Side-chain changes in a nanobody against ribosomal protein S24e

A lone tryptophan near the amino terminus marked one edge of the site on 30S ribosomal protein S24e. The rest consisted mainly of a strand with a run of isoleucines flanked by glutamates, and a helix bearing phenylalanine, glutamate and lysine. The binder was a nanobody of 126 residues. All structures and binding effects described here were predicted by computation, and none was measured.

Target sequence: MWGEKMEIIIQEEKYNPFLKRKELKILAKHENEPTPSKEMIKNFLREKFGVDDSQIEIDFILSRVGLPESFIKAKIYDEKREVKKVEAQPTQSGEGAKQ

Starting nanobody: DVQLVESGGGLVQAGGSLRVSCAASGRTSLLQEMGWFRQAPGKEREFVAAINLLGGNTYYADSVKGRFTISRDSAKNTVYLQMNSLKPEDTAVYYCAASRAYRLEPSPRREDYDYWGQGTQVTVSS

Predicted complex (target, then binder):
Amino acid sequence: MWGEKMEIIIQEEKYNPFLKRKELKILAKHENEPTPSKEMIKNFLREKFGVDDSQIEIDFILSRVGLPESFIKAKIYDEKREVKKVEAQPTQSGEGAKQ
Amino acid sequence: DVQLVESGGGLVQAGGSLRVSCAASGRTSLLQEMGWFRQAPGKEREFVAAINLLGGNTYYADSVKGRFTISRDSAKNTVYLQMNSLKPEDTAVYYCAASRAYRLEPSPRREDYDYWGQGTQVTVSS
């Protein structure tokens, strides 16, 4: 779900042969658009590099104060990694379960 | 450090067809958008067509819609401009251009392109 005015620029791409990964610095310009989400950046990276979620790690997305720009650091691993999808899911109604 | 090399230009009769190609080399993973501009003698360089390399969205100048088709190869390092129903008015040097910026809709503005080729001459005789 890209905004019509969003621009994505890969500012740096470095390959780390010891860790077998690409290390990326990305600038997003999002005039009149919200800060890009992790899912938006993952979609871009999946399509750009032909990889899946198990190869992508988003280190951070930082919005610049007063500017419609965000800086992203990300990694793309050569090999697929196991990703635990439910690890952060909280107990839904533990305090209200009595009845 | 990206280089763009055009090929496929030449002389063709009006009503004919021609395909020009642009091959990108160097750090091509930085490229997000590629397109074509053209310049006739005594005129400003004008937009022809562009393609977003990721999703394949295209944008065409009104003067070429329906006659020209921009496409890319599967490796996304080469773009093509298929020119059909050529007119003498299409005579120009055709320049390949490329941008590092991903945009959902490709830009028709020259200032949005970072890299340029040397150009290839297309001449349409009446």

Residues are numbered sequentially along each chain, with no antibody numbering scheme. In the starting model, the nanobody's CDR3 loop lay along target residues Glu7 to Gln11, CDR1 reached target Ile10, Glu13, Phe44 and Lys48, and CDR2 rested on the helix. Each step changed the template, meaning the best nanobody so far, and was judged against it. The starting design was the first template.

Step 1. Changing leucine 54 to tyrosine and arginine 103 to threonine made predicted binding much weaker. Leu54, in CDR2, had rested against target Phe44, Glu47 and Lys48, while Arg103, in CDR3, had formed a salt bridge with target Glu7. The variant could not be placed reliably on the target. A ring may have crowded the helix, and threonine could not supply the charge, but the two effects could not be separated.

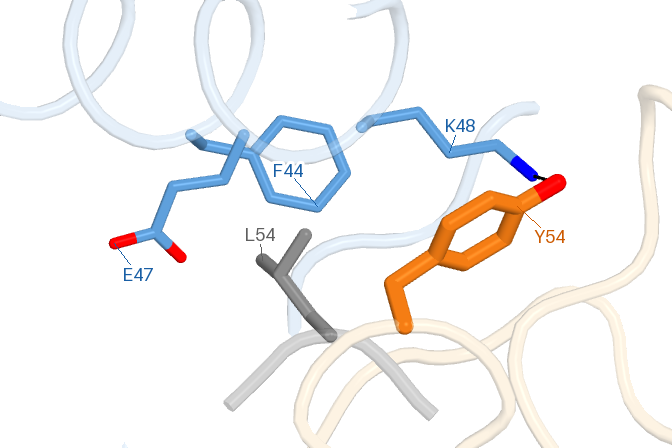
Leucine 54 to tyrosine is shown beside target Phe44, Glu47 and Lys48, with the old side chain gray, the new one orange and the target's residues blue. Only one of the repeated predictions is pictured each time, with dashes for its possible hydrogen bonds; the text goes by what most predictions agree on, which may be fewer bonds.

Step 2. With leucine 54 to arginine and alanine 101 to tyrosine, the design scored far below the template. No dependable complex emerged. Arginine put a positive charge where leucine had met target Lys48, and tyrosine added bulk where the small Ala101 of CDR3 had touched target Ile9. Either could have upset the fit.

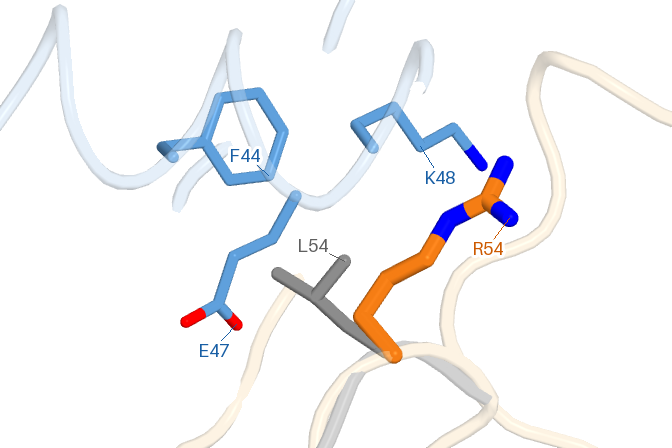
Leucine 54 to arginine is shown with target Phe44, Glu47 and Lys48, the variant laid onto the earlier design's pose.

Step 3. The single change of arginine 103 to lysine weakened predicted binding. Although the charge was kept, the model no longer settled on a binding arrangement. Arginine's flat guanidinium group reaches farther than lysine's amine and can engage both oxygens of a carboxylate, so the pairing with target Glu7 probably depended on shape as well as charge.

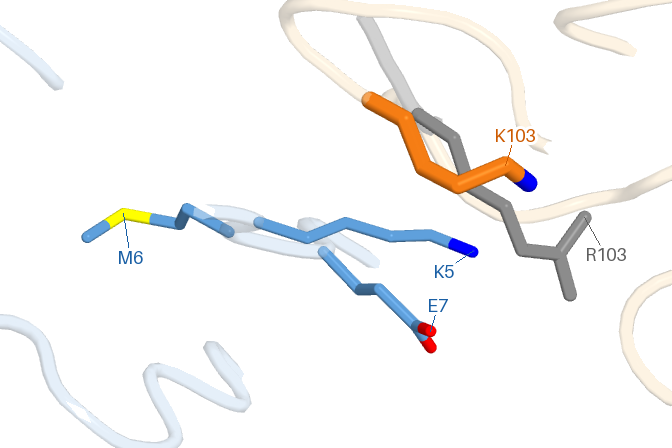
Arginine 103 to lysine is shown near target Lys5, Met6 and Glu7.

Step 4. Leucine 54 to isoleucine, together with leucine 104 to valine, gave stronger predicted binding. Ile54 covered the same target residues as before, Phe44, Glu47 and Lys48, and position 104 in CDR3 had no lasting contact with either side chain. The nanobody's Leu30 even loosened from target Ile10, and its Arg100 lost a hydrogen bond to the backbone of target Gln11. The contacts thus did not explain the gain. This variant became the template, carrying both changes forward.

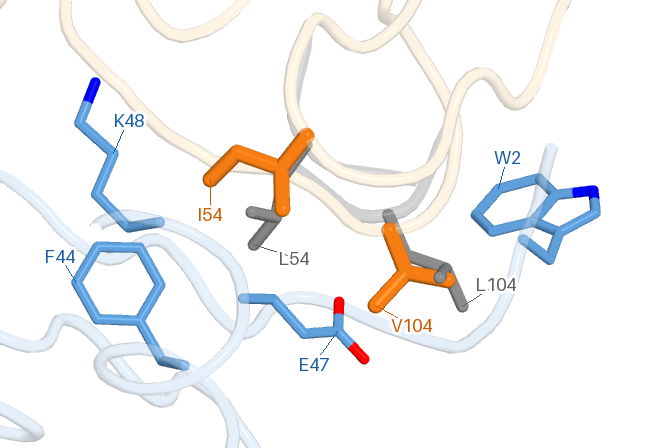
Leucine 54 to isoleucine and leucine 104 to valine are shown with target Trp2, Phe44, Glu47 and Lys48.

Step 5. After tyrosine 102 to serine and proline 108 to serine, both in CDR3, the design scored below the template. Ser102 kept the backbone hydrogen bond to target Ile8 but lost the ring's packing against Ile8 and Phe44. The nanobody's Arg100 also let go of the backbone of target Ile10. The uncovered hydrophobic patch was a likely cause, although removing the proline, which had no stable contact, may have loosened the loop.

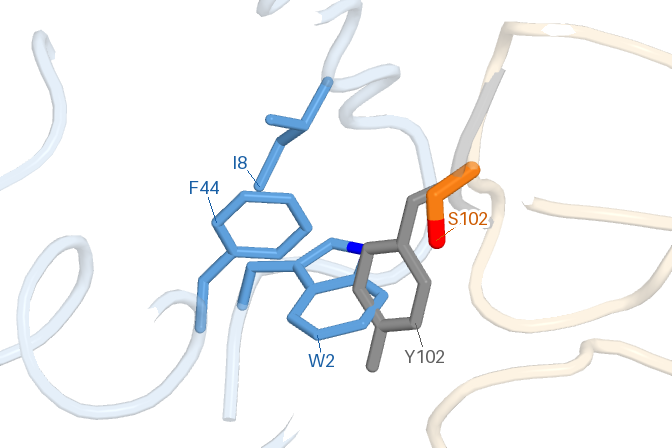
Tyrosine 102 to serine is shown with target Trp2, Ile8 and Phe44.

Step 6. Predicted binding was far weaker with leucine 31 to arginine, tyrosine 59 to arginine and tyrosine 102 to aspartate. The complex could not be modelled with confidence. Leu31, in CDR1, had hydrogen-bonded through its backbone to target Lys48, whereas Tyr59, in CDR2, had no persistent contact. A positive charge near that lysine and a carboxylate against target Ile8 and Phe44 were both plausible liabilities.

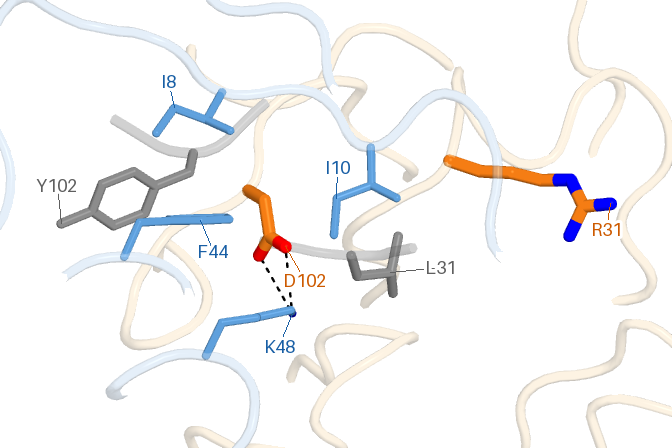
Tyrosine 102 to aspartate and leucine 31 to arginine are shown with target Ile8, Ile10, Phe44 and Lys48.

Step 7. A variant with tyrosine 59 to asparagine, arginine 100 to tyrosine and alanine 101 to glycine scored well below the template, by a large margin. It had no reliable position on the target. Arg100 had bonded to the backbone of target Ile10, and Ala101 had lain against target Glu7 and Ile9. Losing these side chains may have weakened CDR3's hold on the strand, though no change was isolated.

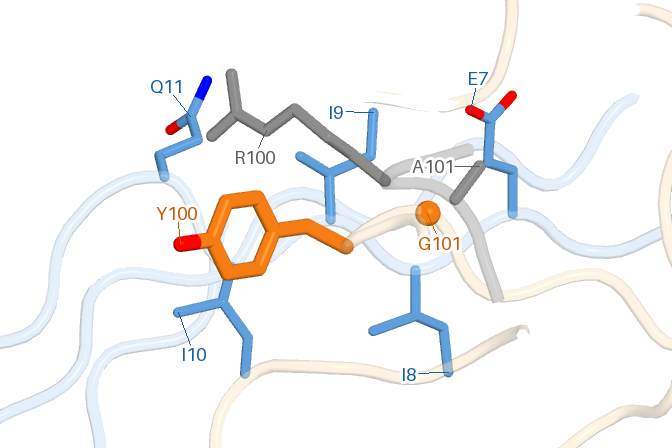
Arginine 100 to tyrosine and alanine 101 to glycine are shown along target residues Glu7 to Gln11.

Step 8. Combining alanine 101 to aspartate, tyrosine 102 to phenylalanine and proline 108 to histidine left predicted binding much weaker. The placement was again uncertain. Asp101 would have faced the like charge of target Glu7 and the nonpolar Ile9, a poor match in principle. Phe102 kept a ring for target Ile8 and Phe44, and His108 removed a backbone constraint, but their shares of the loss were unknown.

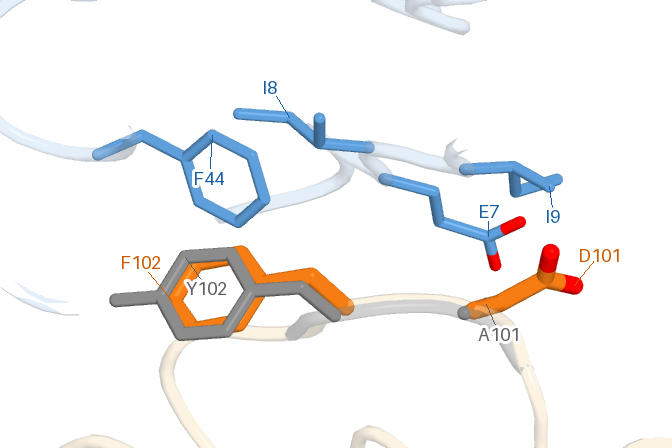
Tyrosine 102 to phenylalanine and alanine 101 to aspartate are shown with target Glu7, Ile8, Ile9 and Phe44, the variant laid onto the earlier design's pose.

Step 9. Leucine 30 to proline with tyrosine 59 to phenylalanine scored below the template. Leu30, in CDR1, had only grazed target Ile10, and Pro30 brushed target Lys48 instead. Position 59 stayed clear of the target. Such faint contacts explained little, though proline may have distorted CDR1.

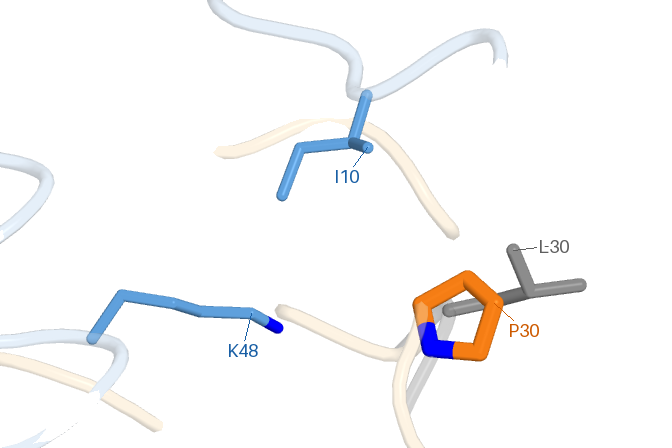
Leucine 30 to proline is shown with target Ile10 and Lys48.

Step 10. Glutamine 32 to aspartate and glutamate 105 to isoleucine left predicted binding about the same. In CDR1, Gln32's hydrogen bond to target Lys48 gave way to a salt bridge, but the nanobody's Leu31 lost its backbone bond to that lysine. One interaction may simply have offset the other. Position 105, in CDR3, made no regular contact before or after, and the template was kept.

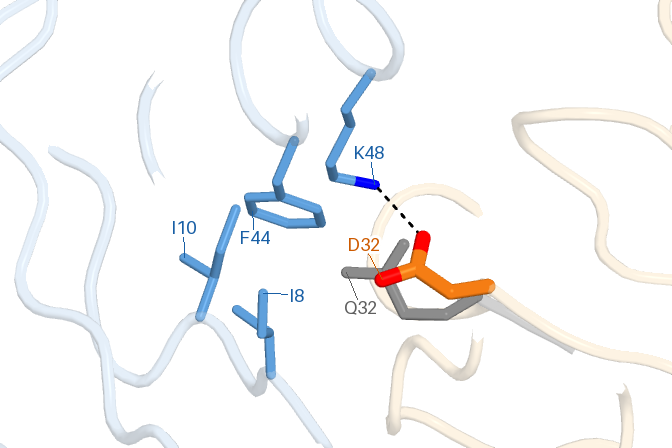
Glutamine 32 to aspartate is shown with target Ile8, Ile10, Phe44 and Lys48.

Step 11. On its own, tyrosine 102 to phenylalanine scored level with the template. Phe102 preserved the backbone bond to target Ile8 and the packing on Ile8 and Phe44, and also reached target Trp2. The nanobody's Val104 met Trp2 as well, and its Leu30 regained target Ile10. The hydroxyl appeared dispensable, which pointed to the other changes, or the combination, for the loss in step 8. The template stayed unchanged.

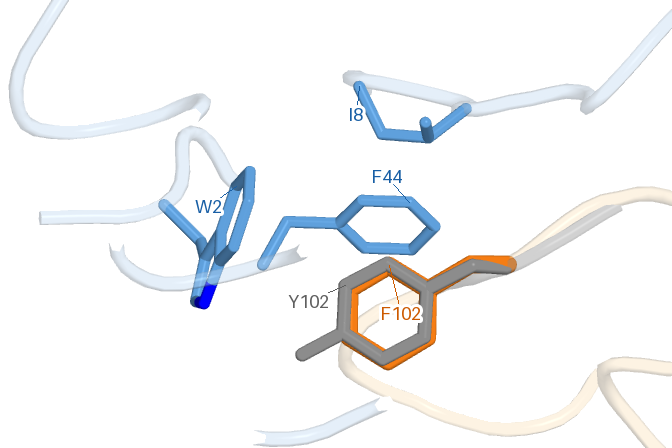
Tyrosine 102 to phenylalanine is shown with target Trp2, Ile8 and Phe44.

Step 12. Predicted binding was essentially unchanged by leucine 30 to phenylalanine. Where leucine had scarcely reached target Ile10, the ring spread across Ile10, Glu12 and Glu13. The strand had room for an aromatic group, but the wider contact brought no clear gain, and the change was not adopted at this step.

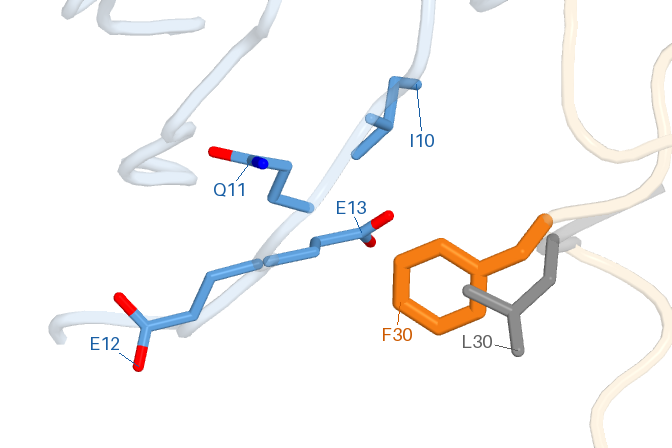
Leucine 30 to phenylalanine is shown along target Ile10, Gln11, Glu12 and Glu13.

Step 13. With glutamine 32 to tryptophan, alanine 101 to valine and glutamate 105 to phenylalanine, the design roughly matched the template. Trp32 lay against target Ile10 and Lys48 but gave up the hydrogen bond to the lysine. Val101 kept target Glu7 and Ile9, and Phe105 found no partner. The nanobody's Ser29 and Leu30 gained packing on target Phe49 and Ile10, respectively, while its Ile54 left target Phe44. Gains and losses seemed to cancel, and none of the changes was retained.

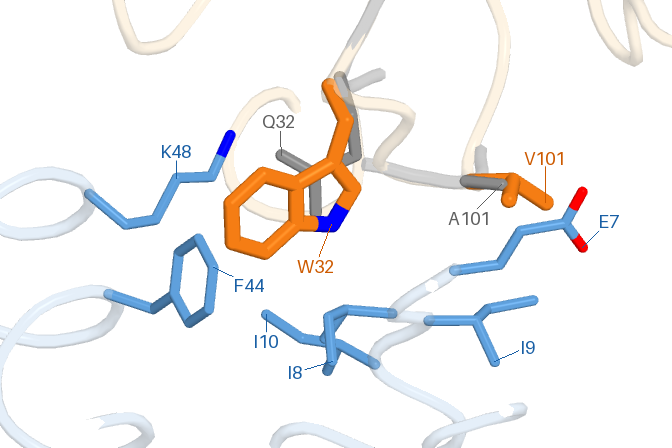
Glutamine 32 to tryptophan and alanine 101 to valine are shown with target Glu7 to Ile10, Phe44 and Lys48.

Step 14. Glutamine 32 to asparagine strengthened predicted binding. The amide, shorter by a methylene group, still hydrogen-bonded to target Lys48 and packed against it. At the other side of the site, the nanobody's Pro108 and Arg109 came into contact with target Trp2. A shorter side chain may have let the nanobody seat differently while keeping the bond. Asn32 entered the template.

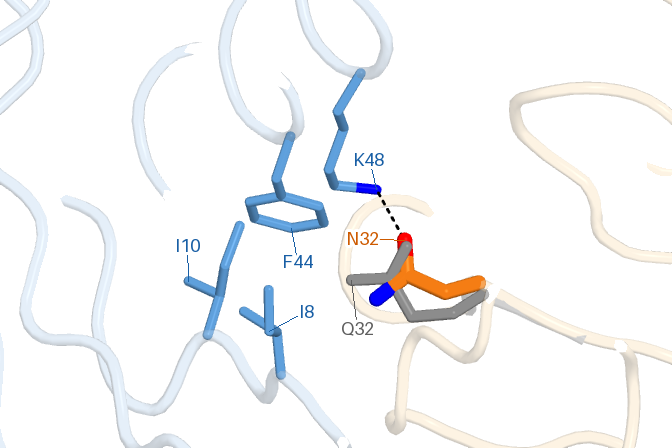
Glutamine 32 to asparagine is shown with target Ile8, Ile10, Phe44 and Lys48.

Step 15. Leucine 30 to phenylalanine, glycine 55 to tyrosine and tyrosine 102 to phenylalanine together scored above the template. Gly55, in CDR2, had offered no lasting contact, whereas Tyr55 hydrogen-bonded to target Trp2 and Asn43 and packed against both and Glu47. Phe30 covered target Ile10, Glu12 and Glu13, and Phe102 added target Trp2 to its partners. The nanobody's Glu105 and Pro108 withdrew from Trp2, and its Asn32 stopped packing on target Lys48. Each phenylalanine had been neutral alone on an earlier template, so the gain may have come from Tyr55 or from the changes acting together. All three were carried forward.

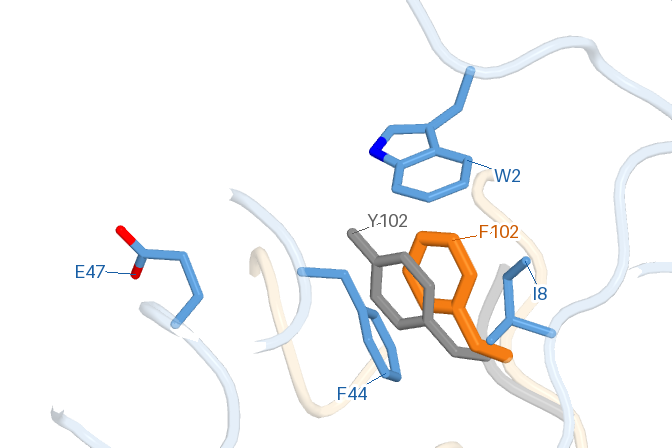
Tyrosine 102 to phenylalanine is shown with target Trp2, Ile8, Phe44 and Glu47.

Step 16. Changing phenylalanine 30 to lysine made predicted binding far weaker. Despite the nearby target Glu12 and Glu13, Lys30 formed no stable contact, and the ring's packing on those residues and Ile10 vanished. The nanobody's Arg100 also lost its bond to the Ile10 backbone. This position evidently gained more from nonpolar cover than from an opposite charge.

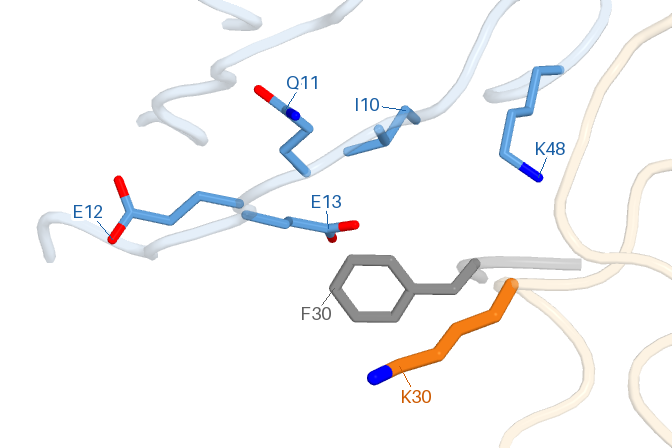
Phenylalanine 30 to lysine is shown with target Ile10 to Glu13 and Lys48.

Step 17. The combination of isoleucine 54 to serine, phenylalanine 102 to isoleucine and valine 104 to serine scored far below the template. Ser54 only skimmed target Phe44, Glu47 and Lys48, and Ser104 traded packing on target Trp2 for glancing contacts around the amino terminus. Ile102 kept the ring's partners, but the nanobody's Tyr55 lost its hydrogen bond to Trp2. Its Asn32 gained contact with target Lys48, and its Arg100 with target Ile9 and Gln11, without making up the difference. Reduced hydrophobic packing was a likely cause, though no single change could be blamed.

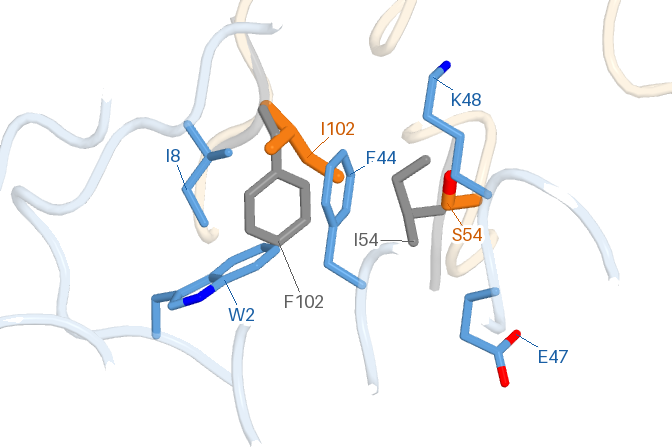
Phenylalanine 102 to isoleucine and isoleucine 54 to serine are shown with target Trp2, Ile8, Phe44, Glu47 and Lys48.

Step 18. Phenylalanine 30 to leucine, asparagine 32 to glutamine and phenylalanine 102 to tyrosine, all returns to starting residues, gave much weaker predicted binding. Leu30 hardly reached target Ile10. Gln32 still touched target Phe44 but bonded to the backbone of target Ile8 instead of Lys48, while Tyr102 kept the contacts of Phe102. Because the nanobody's Tyr55 was still present, its apparent benefit seemed to depend on at least some of the replaced residues.

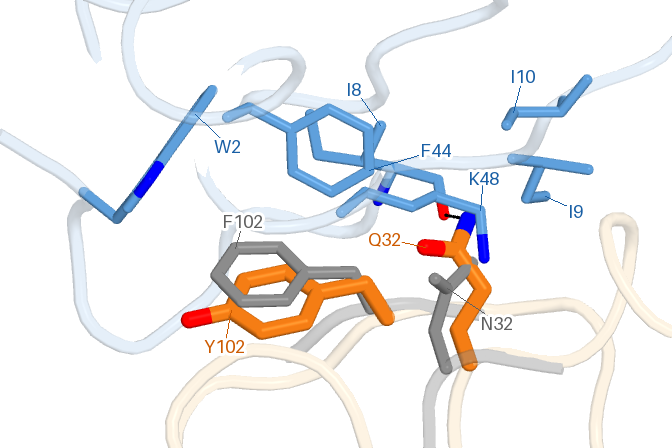
Phenylalanine 102 to tyrosine and asparagine 32 to glutamine are shown with target Trp2, Ile8 to Ile10, Phe44 and Lys48.

The best design overall was that of step 15, which differed from the start by Phe30, Asn32, Ile54, Tyr55, Phe102 and Val104. It scored far above the starting nanobody, and its interface was predicted with confidence.

Final nanobody: DVQLVESGGGLVQAGGSLRVSCAASGRTSFLNEMGWFRQAPGKEREFVAAINLIYGNTYYADSVKGRFTISRDSAKNTVYLQMNSLKPEDTAVYYCAASRAFRVEPSPRREDYDYWGQGTQVTVSS

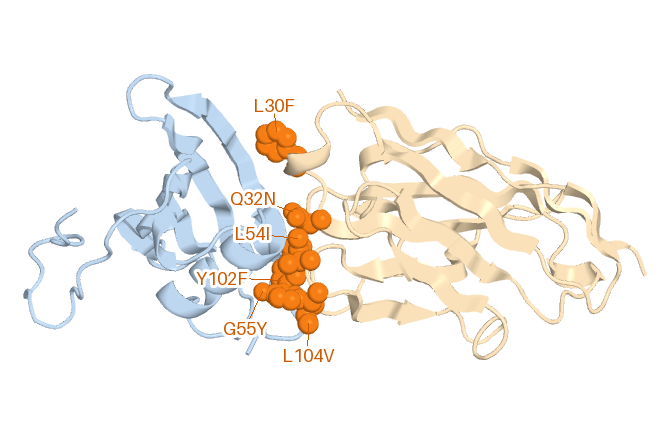
The whole final complex is shown with the target pale blue, the nanobody pale orange and the side chains that differ from the start as orange spheres.

Along the target's strand, the predictions favored a CDR3 with arginine at 100 to bond to the Ile10 backbone, a small nonpolar residue at 101 against Ile9, and arginine at 103 for Glu7. Nanobody position 102 paired with the Ile8 backbone and was best served by an aromatic ring among target Trp2, Ile8 and Phe44. In CDR1, they favored phenylalanine at 30 over target Ile10 and a short amide at 32 for target Lys48, with Ser29 and Leu31 also bonding to that lysine. They favored isoleucine at 54 against the helix, tyrosine at 55 between target Trp2 and Asn43, and valine at 104 beside Trp2, although these were tested only alongside other changes.

The clearest changes to avoid were lysine at nanobody position 30 or 103, each of which weakened predicted binding alone. On the less certain evidence of combined changes, the predictions also disfavored proline at 30, arginine at 31, tyrosine at 100, serine, tyrosine or arginine at 54, glycine, aspartate or tyrosine at 101, and small polar or acidic residues at 102.